# Refining a nanobody against a DUF2442 domain protein

Target, a DUF2442 domain-containing protein from Cyanophyceae: MQYPKLVSVQVLEDYVLLVEFTNQDYRKYDMERLFDVAMFAPLRNVALFRSFRIEPRGHGLVWSEEIDVSEYELWTRGEVPRVEELARTQVGSL

Starting nanobody: EVQLVESGGGLVQPGGSLRLSCAASGRTFGTIFMGWYRQAPGKGRELVAGIIGASGGTGYADSVKGRFTISRDNAKNTLYLQMNSLRPEDTAVYYCAFGELRRSNSVGEIYFYWGQGTLVTVSS

Folding the sequences together gives this model.
Amino acid sequence: MQYPKLVSVQVLEDYVLLVEFTNQDYRKYDMERLFDVAMFAPLRNVALFRSFRIEPRGHGLVWSEEIDVSEYELWTRGEVPRVEELARTQVGSL
Amino acid sequence: EVQLVESGGGLVQPGGSLRLSCAASGRTFGTIFMGWYRQAPGKGRELVAGIIGASGGTGYADSVKGRFTISRDNAKNTLYLQMNSLRPEDTAVYYCAFGELRRSNSVGEIYFYWGQGTLVTVSS
Repeated sequence: MQYPKLVSVQVLEDYVLLVEFTNQDYRKYDMERLFDVAMFAPLRNVALFRSFRIEPRGHGLVWSEEIDVSEYELWTRGEVPRVEELARTQVGSL
Repeated sequence: EVQLVESGGGLVQPGGSLRLSCAASGRTFGTIFMGWYRQAPGKGRELVAGIIGASGGTGYADSVKGRFTISRDNAKNTLYLQMNSLRPEDTAVYYCAFGELRRSNSVGEIYFYWGQGTLVTVSS
């Protein structure tokens, strides 16, 4: 089974990622759920956490040679954002 | 820049129906949110209905659930609001809004673009 690939990723709040996929859908993923795994614990450092980059062709996010997360995890374990949540995050308008 | 033009408003009797349209033009990449808001005289603007992404969920204000249906035609870049069983308290100016997701490694921002509005009056 093929999963949609990453197009863009932004930090929504704290350690929550907002991920856009090639199929024009979105997932919200809270990276804190992984911080009790030793390999992800360094990401509690906010500067490091925000330094991620998207792998070539959108196959995942990379922070370092030892820290990455696949598109599979982000797509299958992420949440679909709720309309009310997005309506509250507006900037500059209201 | 995105420009939004609403249409379909008008005067209708209670129990009637209207279909609002919102035609979008200009750049529409990164559109995470598309929705309808309304503002009754002397009141604040409130969310009526919204759609997230291409196949994401829809959401409705409690006051319109079961009566209003939001939909989008991606090929035409047009957002619709089907309003059935209209009531006098639905009287308002209806605005469409598109939320553009800014692409950055910084804190994410959603920029809202607004139409000029279309008036819906529900009166016997």

The nanobody initially lies across target strand residues S8, Q10, L18 and Y26 and a neighboring helix bearing V83, L86 and A87. Its CDR3 also reaches the target loop around Q90 and V91. Numbering is sequential along each chain, with no antibody scheme applied.

All structures here are computed, and every effect comes from comparing predicted interfaces, not from measurement.

## I32V+G99L+F112D

The I32V+G99L+F112D variant is predicted to bind more strongly than the starting design. Position 99 in CDR3 previously made no lasting contact, but leucine rests against target T89 and Q90. D112 keeps the phenylalanine's contact with target Q90 and adds a hydrogen bond to target S93, plausibly suiting this polar loop. The shorter V32 retains target L18 and Y26 but leaves L86.

The pose shifts, bringing binder F33 onto the helix while CDR2 loses backbone hydrogen bonds to target Q24 and D25. No replacement can take sole credit, and the variant becomes the current lead.

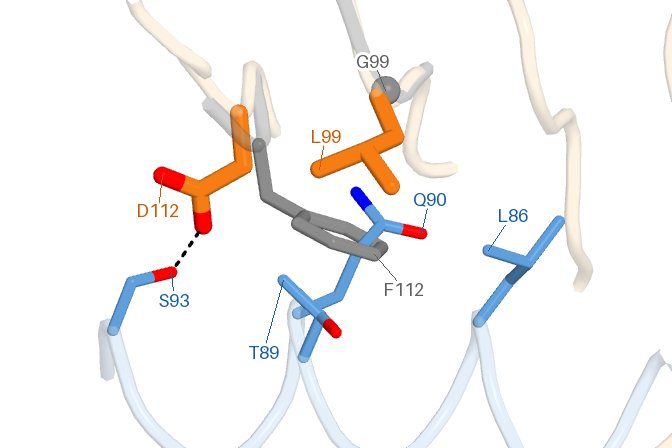
F112D and G99L near target L86, T89, Q90 and S93, with the old binder superimposed on the new pose; old side chains are gray, new ones orange and target residues blue. Only one of the repeated predictions is pictured each time, with dashes for its possible hydrogen bonds; the description keeps to bonds found in a majority of the models.

## G53F+T58S+S106P+G108I

Under G53F+T58S+S106P+G108I, predicted affinity falls sharply, and no reliable pose emerges. The first three positions only graze the target in the current lead, whereas G108 pairs backbone to backbone with target V9. A branched side chain may obstruct that close approach, and proline may distort the loop nearby.

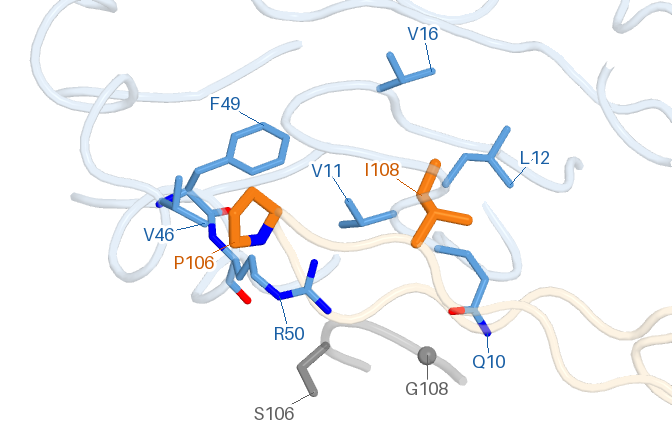
G108I and S106P superimposed on the earlier pose, near target Q10, V11, L12 and R50.

## T31V+L101Y+D112E+Y113R

It seems that T31V+L101Y+D112E+Y113R is highly unfavorable to predicted binding. The complex cannot be placed with confidence. L101 lay against target Q10 and Y26, where tyrosine may be too bulky, and the longer glutamate may misplace the group that bonded to target S93. T31 and Y113 were marginal contacts.

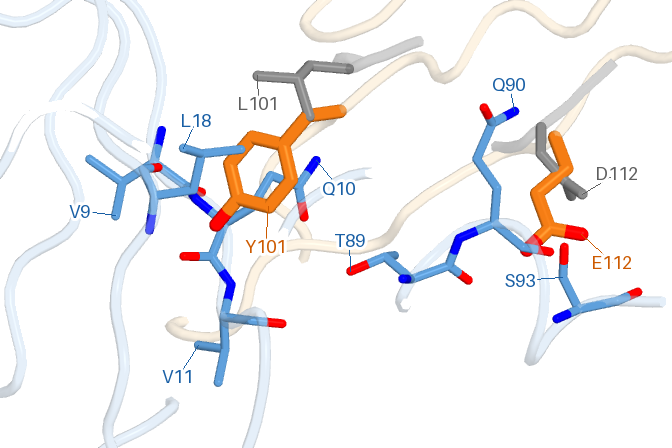
L101Y and D112E overlaid on the earlier pose, near target Q10, L18, Q90 and S93.

## T31E+L99W+L101M

Judged against the current lead, the T31E+L99W+L101M variant has a far looser predicted hold, again without a dependable pose. Tryptophan may overfill the space that L99 occupied beside target T89 and Q90. The new charge at 31 and the methionine at 101 cannot be assessed separately.

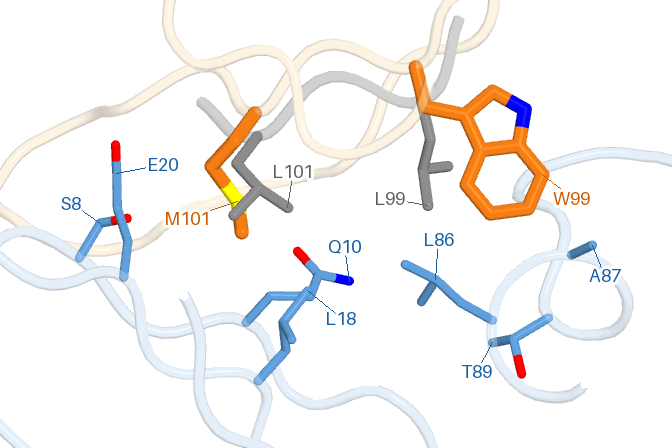
L101M and L99W with target Q10, L18, L86 and T89.

## A97K+L101I+R102K+D112K

The A97K+L101I+R102K+D112K variant is predicted to bind more weakly than the current lead. K97 gains a hydrogen bond to the backbone of target A87, I101 adds target E20, and K102 makes no persistent contact. However, K112 only brushes the target loop and loses the bond to S93, while binder Y37 loses its bond to target Q90. These losses may outweigh the gains.

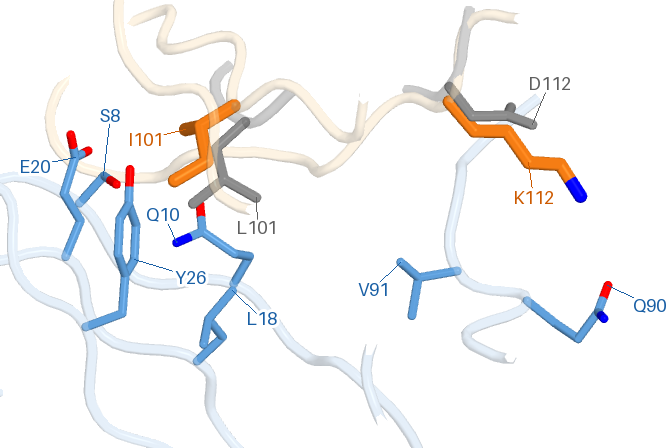
L101I and D112K with target Q10, E20, Y26, Q90 and V91.

## G50S+G108D+I110M

Under G50S+G108D+I110M, predicted affinity drops steeply, leaving no credible pose. Aspartate puts a charge where G108 met the backbone of target V9. Methionine also replaces I110, which leaned on target Q10, and serine adds bulk near target V83. Any of these could disturb the fit.

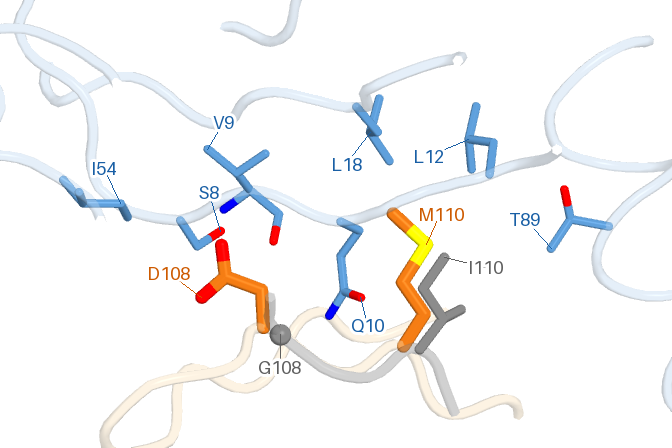
I110M and G108D superimposed on the earlier pose, near target S8, V9 and Q10.

## F33L+I52V+V107I

In the current lead, F33L+I52V+V107I appears favorable to predicted binding. L33 keeps target V83, L86 and A87 while giving up Q90, and V52 keeps target P81, V83 and L86 while giving up R82. At the CDR3 tip, the larger I107 adds target Q10 and V11 to its contacts with R50 and F52.

Smaller hydrophobic side chains may let the helix settle closer, since binder V32 now reaches target L86. All three replacements are carried forward.

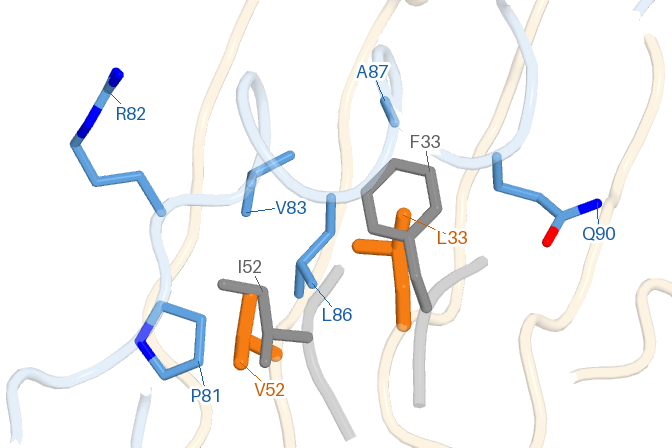
I52V and F33L beside target P81, V83, L86 and A87.

## G53N+G59K+L99G+S106P

The G53N+G59K+L99G+S106P variant's predicted hold is much looser than the current lead's, and its pose is unresolved. L99G removes the side chain touching target Q90. The other positions made only glancing contacts, but replacing glycines and introducing proline could reshape the loops.

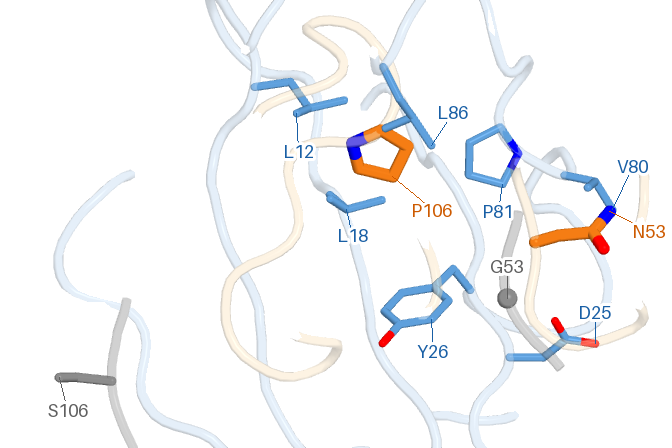
G53N and S106P overlaid on the earlier pose, near target L12, D25, Y26 and P81.

## G50S+S55A+G108L

The G50S+S55A+G108L variant is predicted to bind far more weakly, with no trustworthy pose. Alanine lacks the hydroxyl through which S55 bonded to target D25. G108, which bonded to target V9 and Q10, has now been replaced in three poorly ranked variants. This suggests little room there, although two of them also carry G50S.

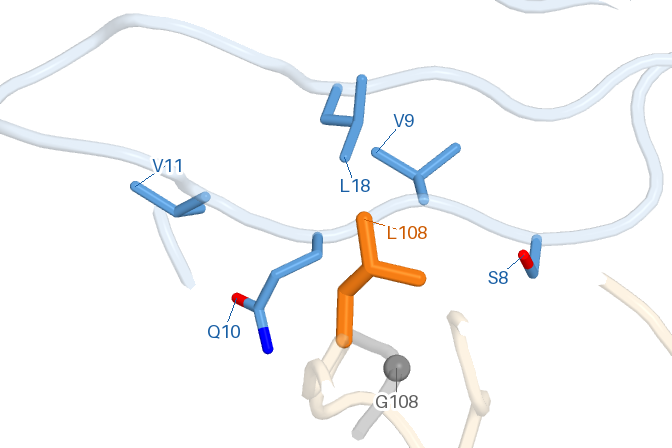
G108L superimposed on the earlier pose, near target V9, Q10 and V11.

## S55A+G57T+L101M+R102P

Under S55A+G57T+L101M+R102P, predicted affinity rises. L101 touched target Q10 and L18, and the flexible M101 extends this to S8, E20 and Y26. Whereas R102 only skimmed target S8, P102 bonds to it through its backbone. Proline may steady CDR3, as binder S104 now pairs with the backbone of target V7. Binder F29 also settles against target V7 and E20.

A55 retains the backbone bond to target D25, and T57 contributes little contact. S55A and L101M both appeared in much weaker variants, so neither is harmful in every setting. This variant becomes the current lead.

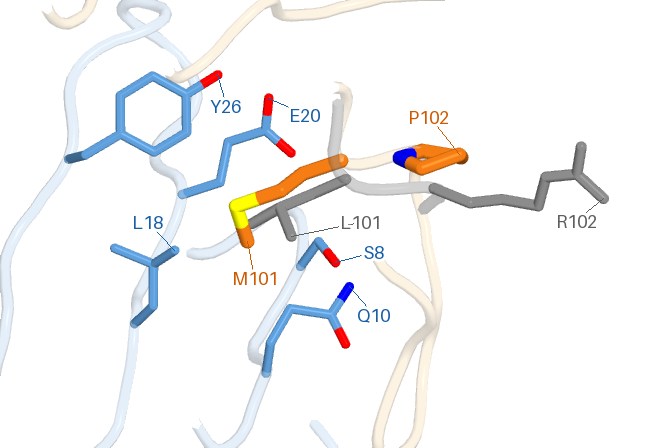
L101M and R102P with target S8, Q10, L18, E20 and Y26.

## V32R+A55M+D112G

V32R+A55M+D112G seems strongly unfavorable to predicted binding and yields no convincing pose. Arginine puts a long, charged side chain where V32 met target Y26 and L86, probably a poor match. Glycine removes the aspartate that now bonds to the backbone of target V91, and methionine adds bulk beside target D25.

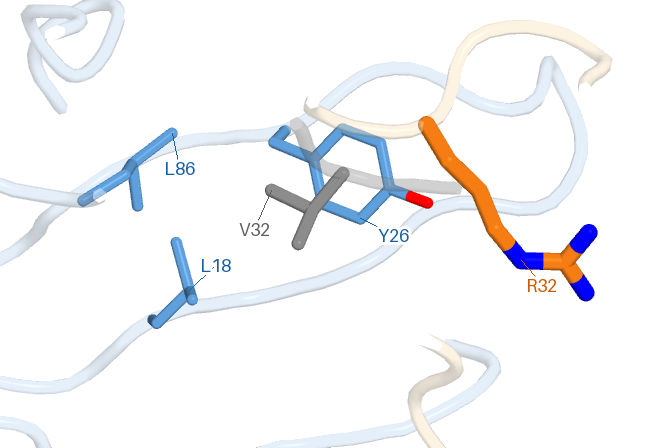
V32R overlaid on the earlier pose, near target L18, Y26 and L86.

## L33N+G59I+R103F

Against the current lead, L33N+G59I+R103F gives a far looser predicted hold and no settled pose. Polar asparagine is probably ill suited to target V83, L86 and A87, which L33 covered. The variant also alters R103, which lay against target V7, and enlarges position 59 near the helix.

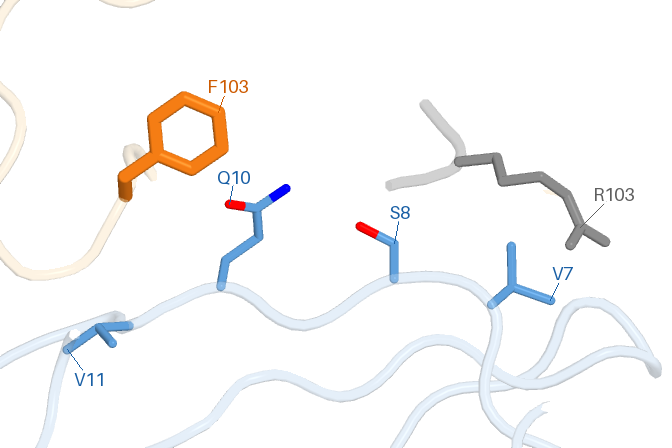
R103F superimposed on the earlier pose, near target V7, S8 and Q10.

## V32A+M101L+D112Y

The V32A+M101L+D112Y variant is predicted to bind much more weakly. A32 keeps target Y26 but no longer reaches L86, and L101 gives up target S8 and E20. Y112 makes only faint contact and loses the bond to target V91. Binder F29 also leaves the strands, so the interface thins in several places.

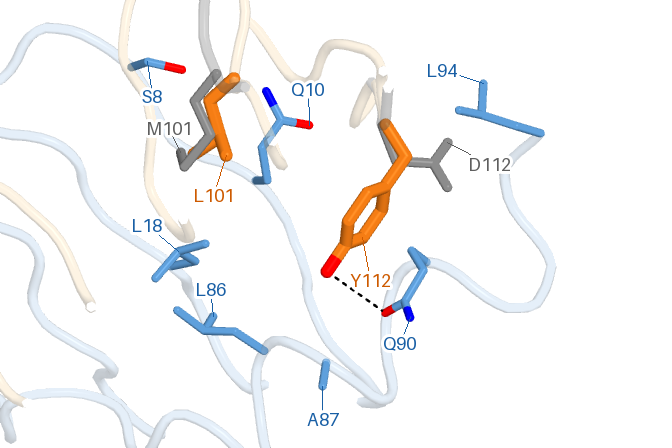
M101L and D112Y with target S8, Q10, L18 and Q90.

## F29L+G30E+P102D

Under F29L+G30E+P102D, predicted affinity declines markedly. L29 loses the ring's contacts with target V7 and E20, and E30 remains peripheral. D102 lacks the proline's backbone bond to target S8, and binder S104 no longer pairs with target V7. A new salt bridge from binder R103 to target E20 apparently cannot compensate.

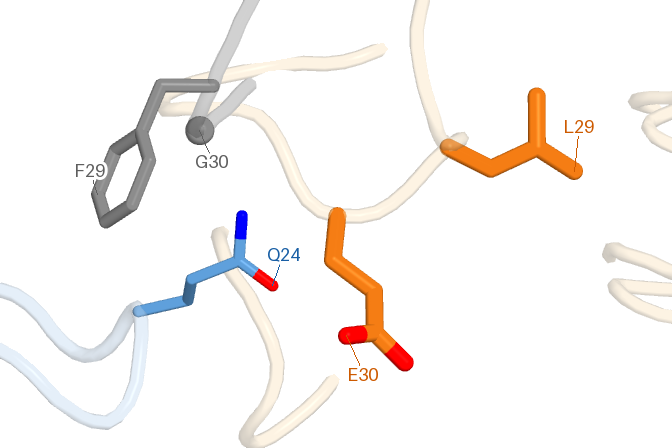
F29L and G30E near target Q24, with the old binder superimposed on the new pose.

## L33V+I107K+D112N

L33V+I107K+D112N appears very unfavorable to predicted binding. V33 retains only target L86 on the helix. K107 trades packing against target V11, R50 and F52 for a hydrogen bond to the R50 backbone, and N112 bonds to target Q90 instead of V91. The new polar contacts probably do not repay the lost packing.

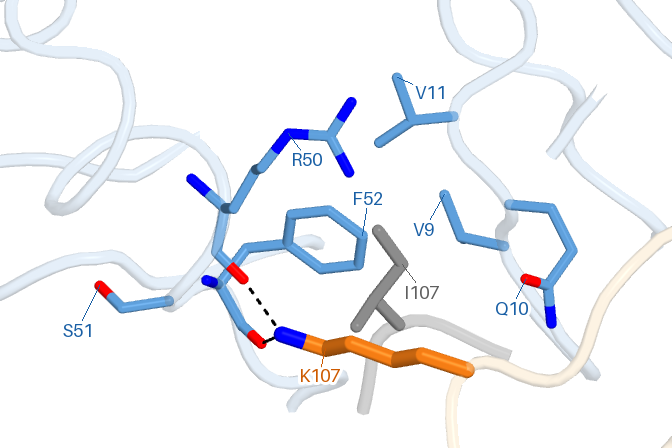
I107K with target V11, R50 and F52.

## T31I+L33W+T58I

Compared with the current lead, the T31I+L33W+T58I variant has a much looser predicted hold. W33 keeps the leucine's helix contacts and adds a hydrogen bond to the backbone of target V83, while positions 31 and 58 stay marginal. These contacts alone do not explain the decline. The larger ring may displace CDR1, since binder V32 loses target L86 and binder F29 loses target V7 and E20.

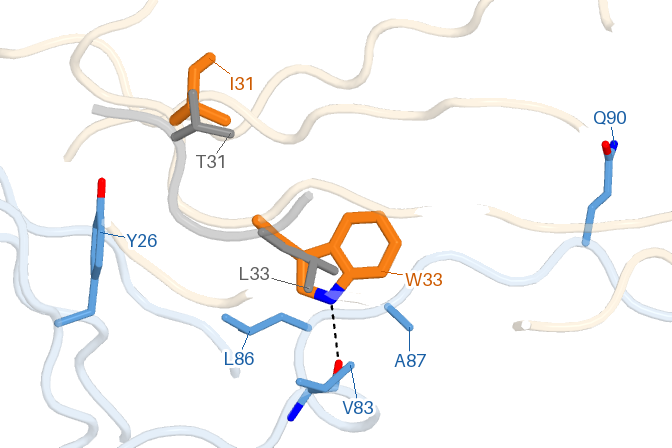
L33W and T31I with target Y26, V83, L86 and A87.

## The resulting nanobody

The best design combines I32V+G99L+F112D, F33L+I52V+V107I and S55A+G57T+L101M+R102P. It is predicted to bind far more strongly than the starting nanobody, with a confidently modelled interface.

Final sequence: EVQLVESGGGLVQPGGSLRLSCAASGRTFGTVLMGWYRQAPGKGRELVAGIVGAAGTTGYADSVKGRFTISRDNAKNTLYLQMNSLRPEDTAVYYCAFLEMPRSNSIGEIYDYWGQGTLVTVSS

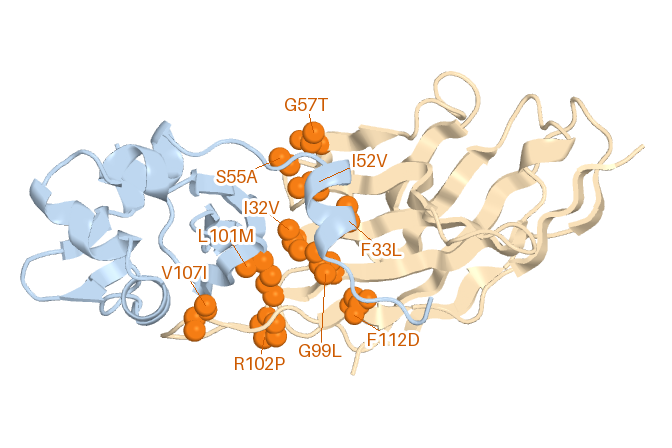
The final complex, with the target pale blue, the binder pale orange and side chains that differ from the start as orange spheres.

## What the predictions favor

Against the target helix, the predictions favor moderately sized hydrophobic side chains: binder V32, L33, V52 and L99, supported by framework Y37 and L47. Across the target strands they favor aromatic F29 and flexible M101, with P102, S104 and G108 supplying backbone hydrogen bonds. Binder I107 suits the patch at target V11, R50 and F52, and the short, acidic D112 suits the target loop at Q90 and V91.

The predictions discourage replacing G108 or D112, putting polar or charged groups at 32, 33 or 107, shrinking V32 or L33 further, and placing tryptophan at 33 or 99. Because every variant combines replacements, these preferences are inferences from combinations.